Biochemist: The target is a putative Se/S carrier protein-like domain-containing protein from Carboxydocella, possibly just one domain of it: MIRELIKLKNFCCLVFSSAQQALAAEHIVDTRALPALIIPTPRIITASCGLSLKCRLEDEATVTAVLRAEGIEPEACYICTEGQLPVLKWKGT

The starting binder is a 113-residue nanobody: DVQLVESGGGLVQPGGSLRLSCAASESILSINILAWYRQGPGEQRELVAVILSSGGTNYADSVKGRFTISRDNAKNMVYLLMSNLRPEDTAVYYCNRGPNSPWGQGTQVTVSS

Modelled complex:
């Protein structure tokens, strides 16, 4: 699944408020075997941290819910579509 | 490999309650994530609630405060207690290990005014 996730052209991008938070989220992804991948935050997204989680659109709700159940609140979620500007899906609290 | 079988659905009036059950064919101790999803008529399947092996939970905003997910590791069961049901809760409810796992048949919940 990671090979297909790397190649995915339409995806959700979860951004974080710090590198520490992003790395904690990556640890949860690994520990819980979530279908998500750490990536450099796309440069056109204004975010507090240069690391983000990439996941399929259909997986985003589950990935986010697991992160929240572990006490991690992402800063925001964007929908990234090839050839288009990212669209804000939601902003964290 | 692990089969999850949903049950406990039915017809209920608005404001009513139901408890859904999800029976696992194997021990759920090794399952990190268990979740309930639902799919209403003409809608895409949506996440309702998750429960982690640690006991951590999270809920979709639409059900927060009304639904409670729980797990009983000794009985290999996951439950969804639904309270204050609304017509928009009408759906087939599915228990799953995450989006990449095979879906069961689900259990129908109908909230009729």
């Amino acid at each position: 699944m990671i090979r297909e996730l790397i190649k995915l052209k339409n995806f959700c991008c979860l951004v974080f408020s710090s590198a520490q938070q992003a790395l904690a989220a990556e640890h949860i992804v690994d520990t819980r075997a979530l279908p998500a991948l750490i990536i450099p935050t796309p440069r056109i997204i204004t975010a507090s941290c240069g690391l983000s989680l990439k996941c399929r659109l259909e997986d985003e709700a589950t990935v986010t819910a697991v992160l929240r159940a572990e006490g991690i609140e992402p800063e925001a979620c964007y929908i990234c579509t090839e050839g288009q500007l990212p669209v804000l899906k939601w902003k964290g609290t | 490999d692990v089969q999850l079988v949903e049950s406990g659905g039915g017809l209920v009036q608005p404001g009513g309650s139901l408890r859904l059950s999800c029976a696992a064919s194997e021990s759920i101790l090794s399952i990190n994530i268990l979740a309930w999803y639902r799919q209403g008529p003409g809608e895409q399947r949506e996440l309702v609630a998750v429960i982690l092996s640690s006991g951590g939970t999270n809920y979709a905003d639409s059900v927060k405060g009304r639904f409670t997910i729980s797990r009983d590791n000794a009985k290999n069961m996951v439950y969804l207690l639904m309270s204050n049901l609304r017509p928009e809760d009408t759906a087939v409810y599915y228990c799953n290990r995450g989006p990449n796992s095979p879906w069961g048949q689900g259990t129908q919940v109908t909230v009729s005014s």

How does it sit?

Structural biologist: Mostly against a target helix. Numbering each chain sequentially, without an antibody scheme, binder CDR2 puts V50 on target A65, L52 on R32, V66, A69 and E70, and N58 on A65, R68 and A69. Target R32 hydrogen-bonds with binder S53, S54 and N32, the last through a backbone bond. Binder I33, in CDR1, touches target R32 and V66. From the framework, Y37 hydrogen-bonds to target T62 and L47 meets A61, while CDR3's P99 rests on target P35, D59 and T62. These structures, and every gain, loss or neutral effect, are computed rather than measured.

Biochemist: Should the binder mutations I33D and L52E be avoided?

Structural biologist: Yes, predicted binding drops sharply. Both original side chains cover target V66 and R32, and the mutant has no reliable pose. Burying carboxylates against a valine probably costs more than the nearby arginine repays.

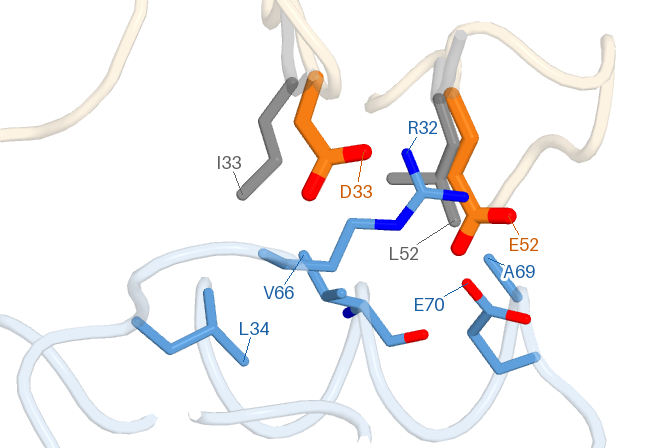
Binder L52E and I33D overlaid on the earlier pose, with old side chains gray, new ones orange and target residues, including R32, V66 and E70, blue. Dashes in these pictures mark polar contacts in a single prediction; a bond that most other predictions lack is treated as absent in the text.

Biochemist: What is the expected outcome of V50I with S54Y?

Structural biologist: Greatly diminished binding is expected. The originals contact target A65 and R32, respectively, and no convincing complex emerges with the larger replacements. Crowding is plausible, but I can't assign it to either.

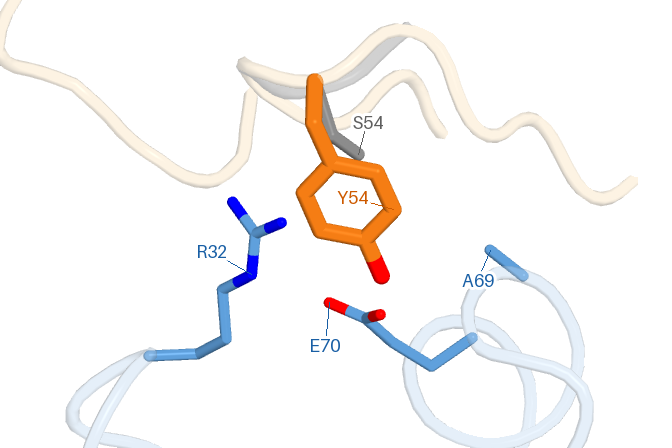
Binder S54Y overlaid on the earlier pose, near target R32, A69 and E70.

Biochemist: What's the likely effect of I33R?

Structural biologist: A large predicted loss, with no dependable placement. A compact hydrophobe on target V66 and R32 becomes a long cation, which may repel that arginine.

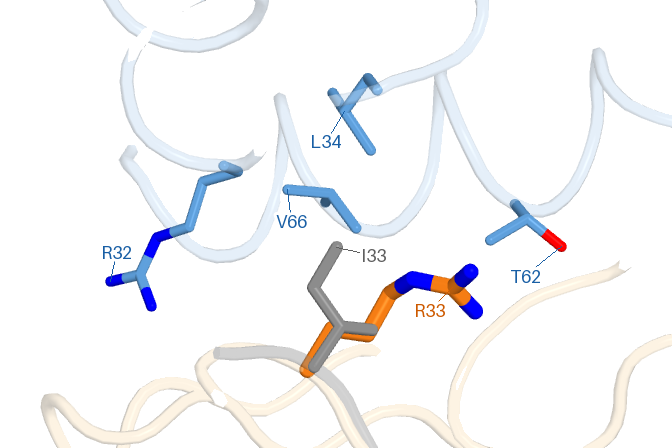
Binder I33R on the earlier pose, beside target R32, L34 and V66.

Biochemist: Does S54W cost us anything?

Structural biologist: Yes, much of the predicted binding. Serine's hydroxyl bonds to target R32, and a bulky indole is a poor substitute for it. That's an inference, since the mutant's pose is uncertain.

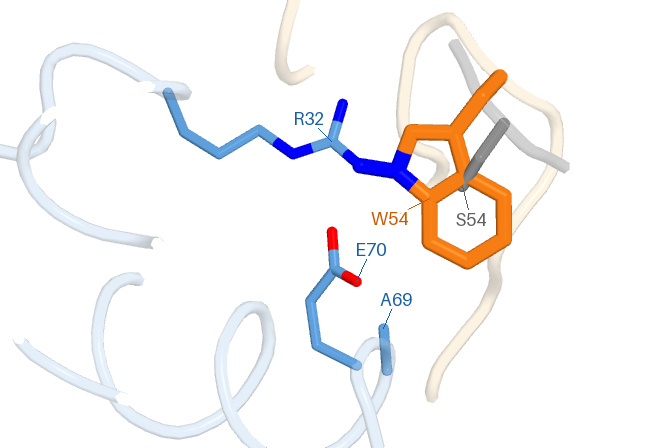
Binder S54W with target R32, A69 and E70.

Biochemist: With V50L and N100V, is binding tightened or loosened?

Structural biologist: Seemingly neither, as modelled. Leucine keeps target A65 and also reaches V66. Binder N100 only grazes target M1, P35 and R56, and valine makes no lasting contact. The pair brings no net benefit, so we keep the starting design.

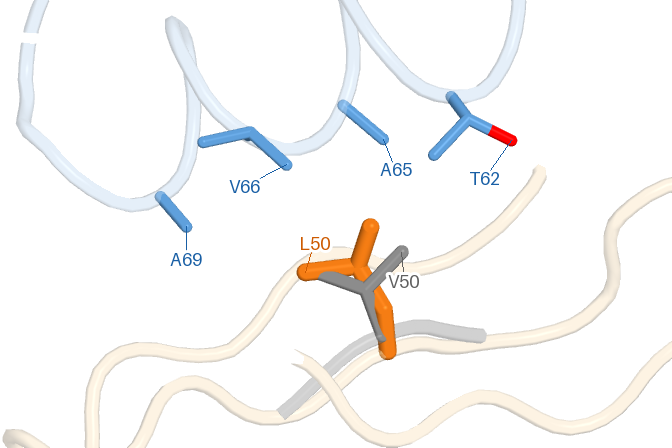
Binder V50L with target T62, A65, V66 and A69.

Biochemist: Should S53I be avoided?

Structural biologist: Yes, computed binding falls steeply. Isoleucine's side chain can't reproduce serine's hydrogen bond to target R32, and its branching may crowd the site. The mutant finds no settled position.

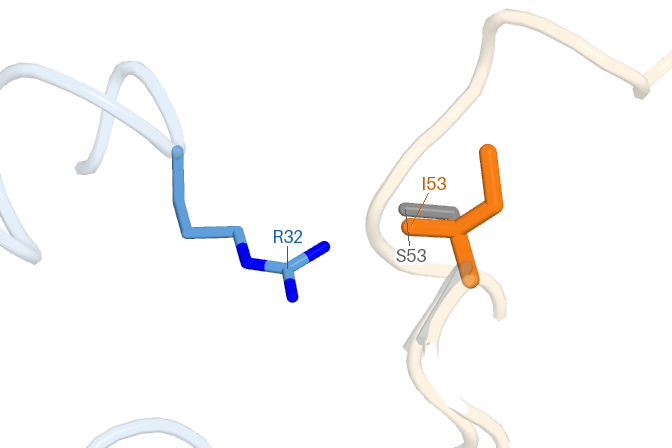
Binder S53I superimposed on the earlier pose, beside target R32.

Biochemist: What outcome is expected from G56S?

Structural biologist: Improved binding, by prediction. Glycine only brushes target A69, whereas serine rests against it, perhaps filling a small gap beside CDR2. Binder S54 loses its hydrogen bond to target R32, yet this becomes the best design so far, and G56S carries forward.

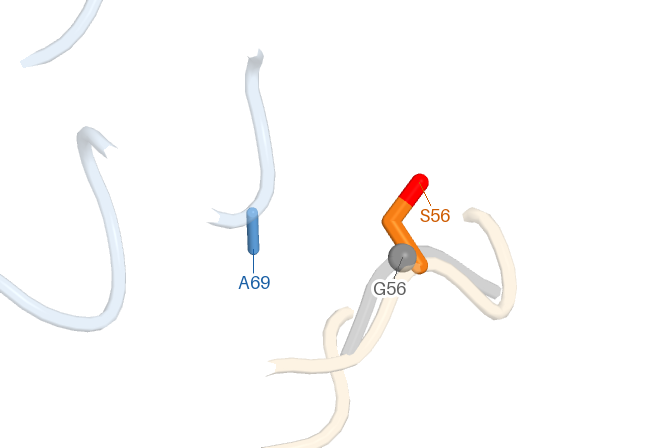
Binder G56S beside target A69.

Biochemist: What's the likely effect of adding S56W and N58W?

Structural biologist: A heavy loss in modelled binding. The serine lies on target A69 and the asparagine on A65, R68 and A69. Two indoles may not fit so close to the helix, though there's no trustworthy pose to confirm that.

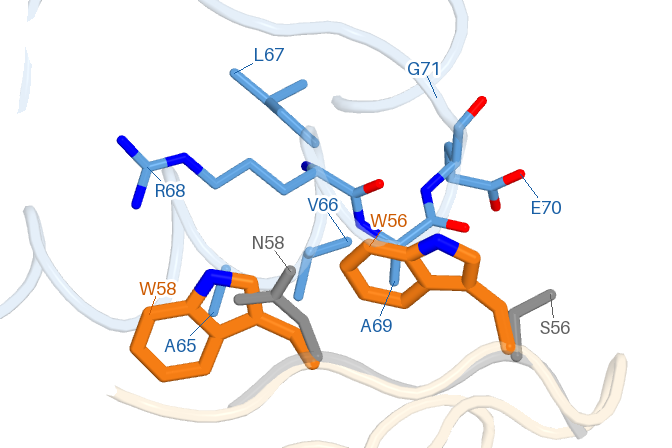
Binder N58W and S56W on the earlier pose, along target A65, R68 and A69.

Biochemist: Do I33Y and N58F cost us anything?

Structural biologist: Yes, predicted binding is far weaker. Binder I33 now touches only target V66, and tyrosine adds L34 and T62. Phenylalanine keeps target A65 and R68 but loses A69. Those contacts don't readily explain so large a loss; touching more residues needn't mean fitting better.

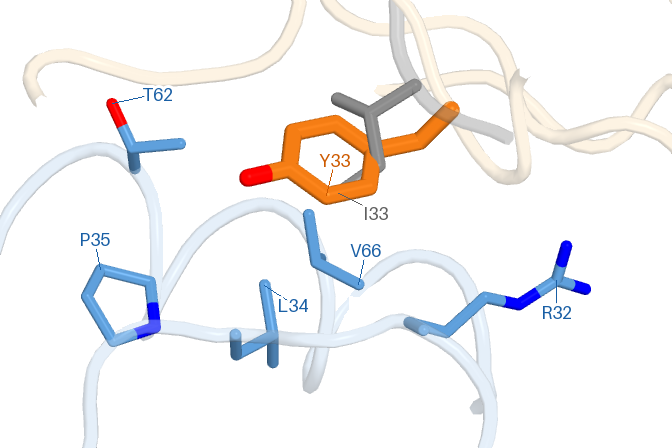
Binder I33Y among target L34, T62 and V66.

Biochemist: With N32E and L52N, is binding tightened or loosened?

Structural biologist: Much loosened, by the look of the prediction, which gives no firm pose. Binder N32 holds target R32, and L52 spans R32, V66, A69 and E70. Glutamate could in principle pair with arginine, but losing leucine's nonpolar surface may outweigh that.

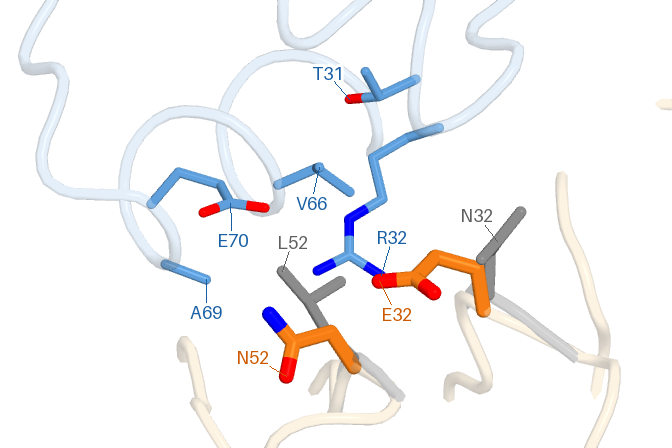
Binder L52N and N32E overlaid on the earlier pose, near target R32, V66 and A69.

Biochemist: Should we avoid S53Y?

Structural biologist: Yes, modelled binding drops a long way, and the placement becomes unclear. Tyrosine retains a hydroxyl, but probably holds it too far out to replace serine's bond to target R32.

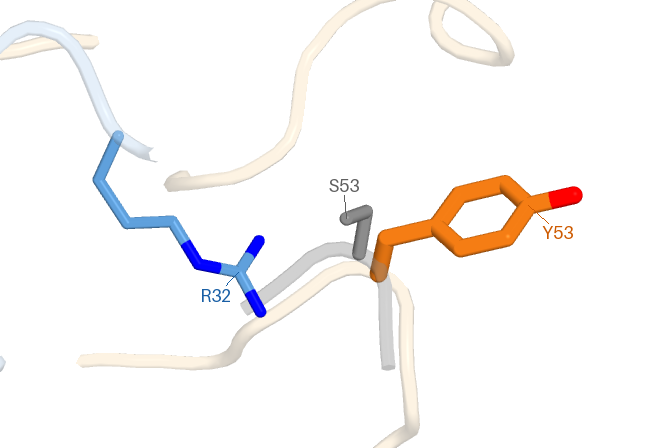
Binder S53Y on the earlier pose, next to target R32.

Biochemist: What do you expect from S54D with N58K?

Structural biologist: Severely diminished predicted binding, without a reliable complex. Binder S54 only skims target R32 by now, while N58 lies on A65, R68 and A69. Lysine might be repelled by target R68, but the aspartate could contribute too.

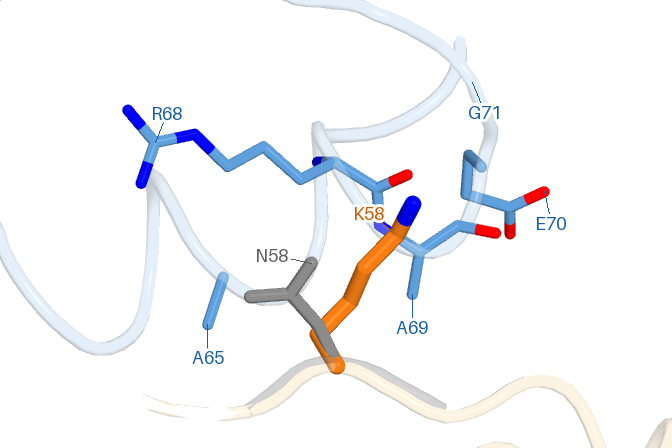
Binder N58K superimposed on the earlier pose, by target A65, R68 and A69.

Biochemist: What's the likely effect of N32L with S56L?

Structural biologist: A large computed loss. Polar residues against target R32 and A69 both become leucines, and the docking is unresolved. One may suit the charged arginine poorly, or the other may overfill the space by the alanine.

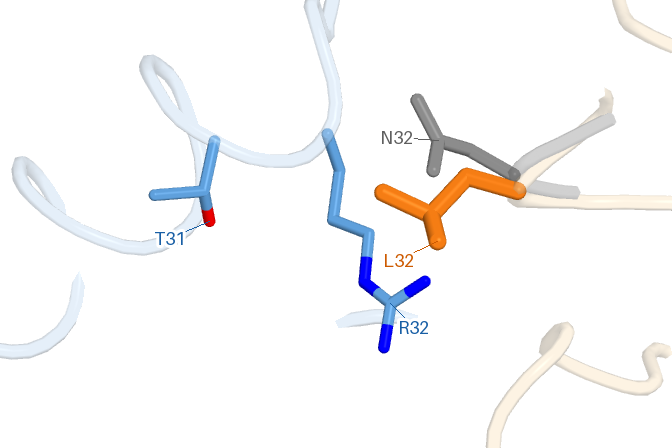
Binder N32L on the earlier pose, near target T31 and R32.

Biochemist: Is there a cost to I33S with S53D?

Structural biologist: Yes, a steep one in predicted binding, and no clear pose remains. Isoleucine covers target V66, which a small polar serine would probably do poorly. Aspartate replaces a hydrogen-bond partner of target R32, and any attraction it offers seems insufficient.

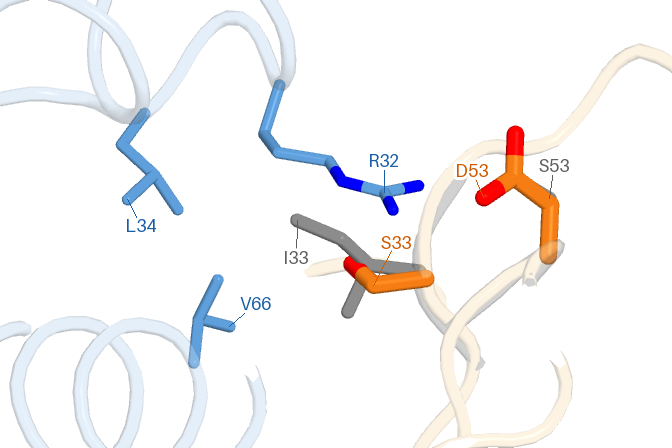
Binder I33S and S53D overlaid on the earlier pose, with target R32, L34 and V66.

Biochemist: Does L29S tighten or loosen binding?

Structural biologist: It's predicted to loosen it greatly, leaving the placement uncertain. Binder L29 has no persistent target contact, so the contacts don't explain this. An effect on CDR1's shape is only a guess.

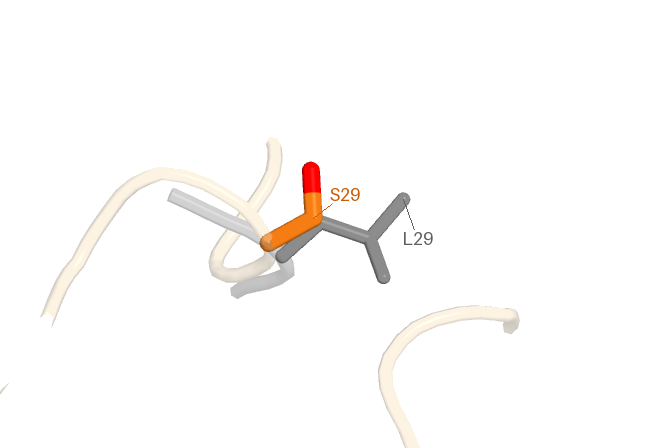
Binder L29S, with no target residue close enough to draw.

Biochemist: Should I33P be avoided?

Structural biologist: Yes, computed binding plunges. The binder adopts another pose, with proline on target L23, E26 and I38 instead of V66. Proline's constrained backbone may reshape CDR1.

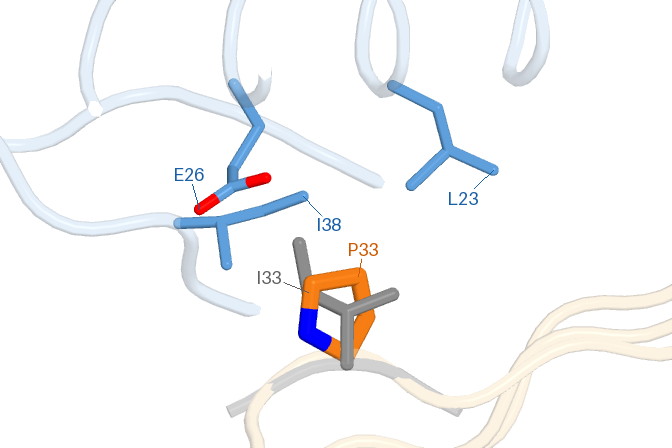
Binder I33P, with the old binder laid onto the new pose, near target L23, E26 and I38.

Biochemist: What is the expected outcome of I33Y alone?

Structural biologist: Much weaker binding is expected, with no credible pose. So tyrosine is damaging even without N58F, suggesting that the spot against target V66 suits isoleucine's compact shape better than a ring.

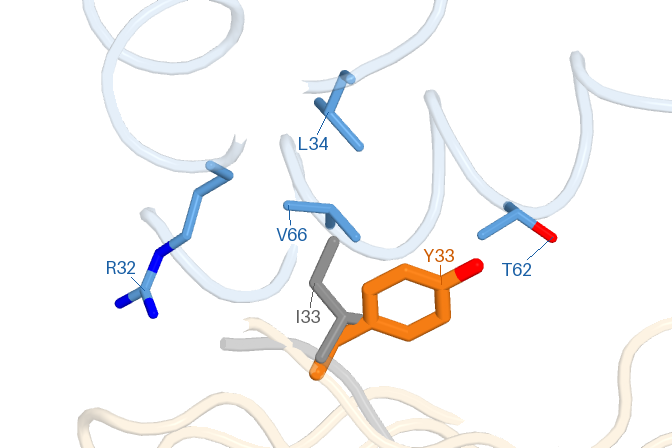
Binder I33Y on the earlier pose, among target R32, L34, T62 and V66.

Biochemist: What's the likely effect of L29S together with N32D?

Structural biologist: A gain in predicted binding. Binder position 29 still makes no lasting contact. Aspartate stays against target R32 and trades the backbone hydrogen bond for a salt bridge, while binder S53 loses its bond to that arginine. Since L29S alone fares badly, N32D appears responsible, plausibly through charge pairing, though it's never seen without L29S. Both join G56S in the best design so far.

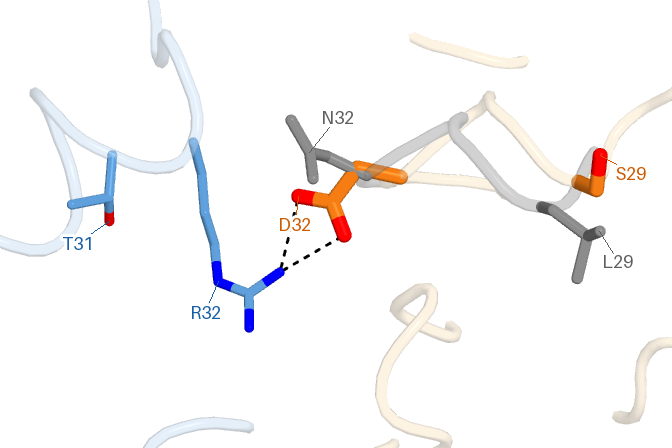
Binder N32D and L29S with target T31 and R32.

Biochemist: Do L52N and N58W cost us anything from there?

Structural biologist: Yes, predicted binding falls, and the pose changes. Binder position 52 gives up target R32, V66, A69 and E70 and merely grazes A61 and A65. Position 58 moves from target A65, R68 and A69 to R32, T62 and V66. Tryptophan seems to take over part of leucine's patch without making up for it.

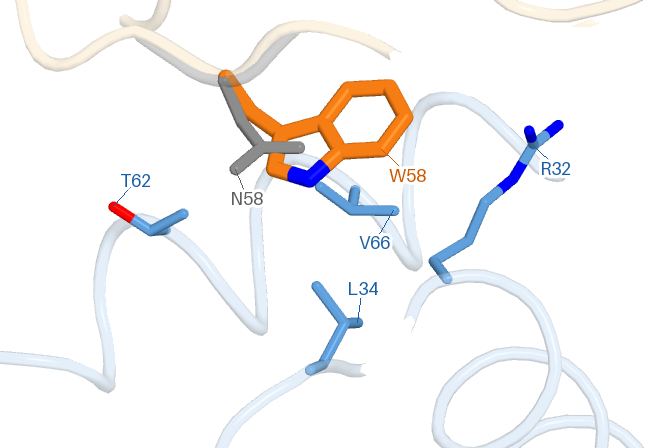
Binder N58W, with the old binder laid onto the new pose, by target R32, T62 and V66.

Biochemist: Which design is best overall?

Structural biologist: The one carrying L29S, N32D and G56S, which has a confidently modelled interface and far better predicted binding than the start: DVQLVESGGGLVQPGGSLRLSCAASESISSIDILAWYRQGPGEQRELVAVILSSGSTNYADSVKGRFTISRDNAKNMVYLLMSNLRPEDTAVYYCNRGPNSPWGQGTQVTVSS

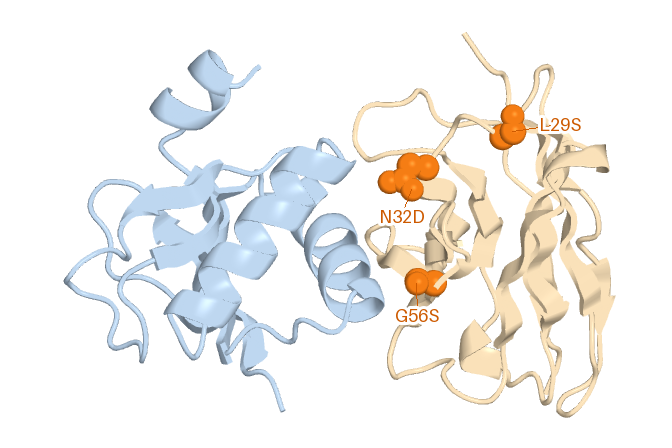
The final complex, with the target pale blue, the binder pale orange and the L29S, N32D and G56S side chains as orange spheres.

Biochemist: So what does this target want from a binder?

Structural biologist: The predictions favor a short acidic side chain at binder position 32 to pair with target R32, and a close fit along the target helix. That means aliphatic I33 on target V66, L52 across V66 and A69, small S56 on A69, and modest, neutral N58 on A65, R68 and A69. The cases for L52 and N58 rest only on paired mutations. Binder position 50 seems to accept valine or leucine, while Y37, L47 and P99 provide contacts that no mutant tests.

They disfavor bulky replacements for binder S53 and S54, and arginine, tyrosine or proline at 33. Pairs that make 52 polar or enlarge 56 or 58 also fare poorly. Overall, they favor small adjustments and one well-placed charge over added bulk.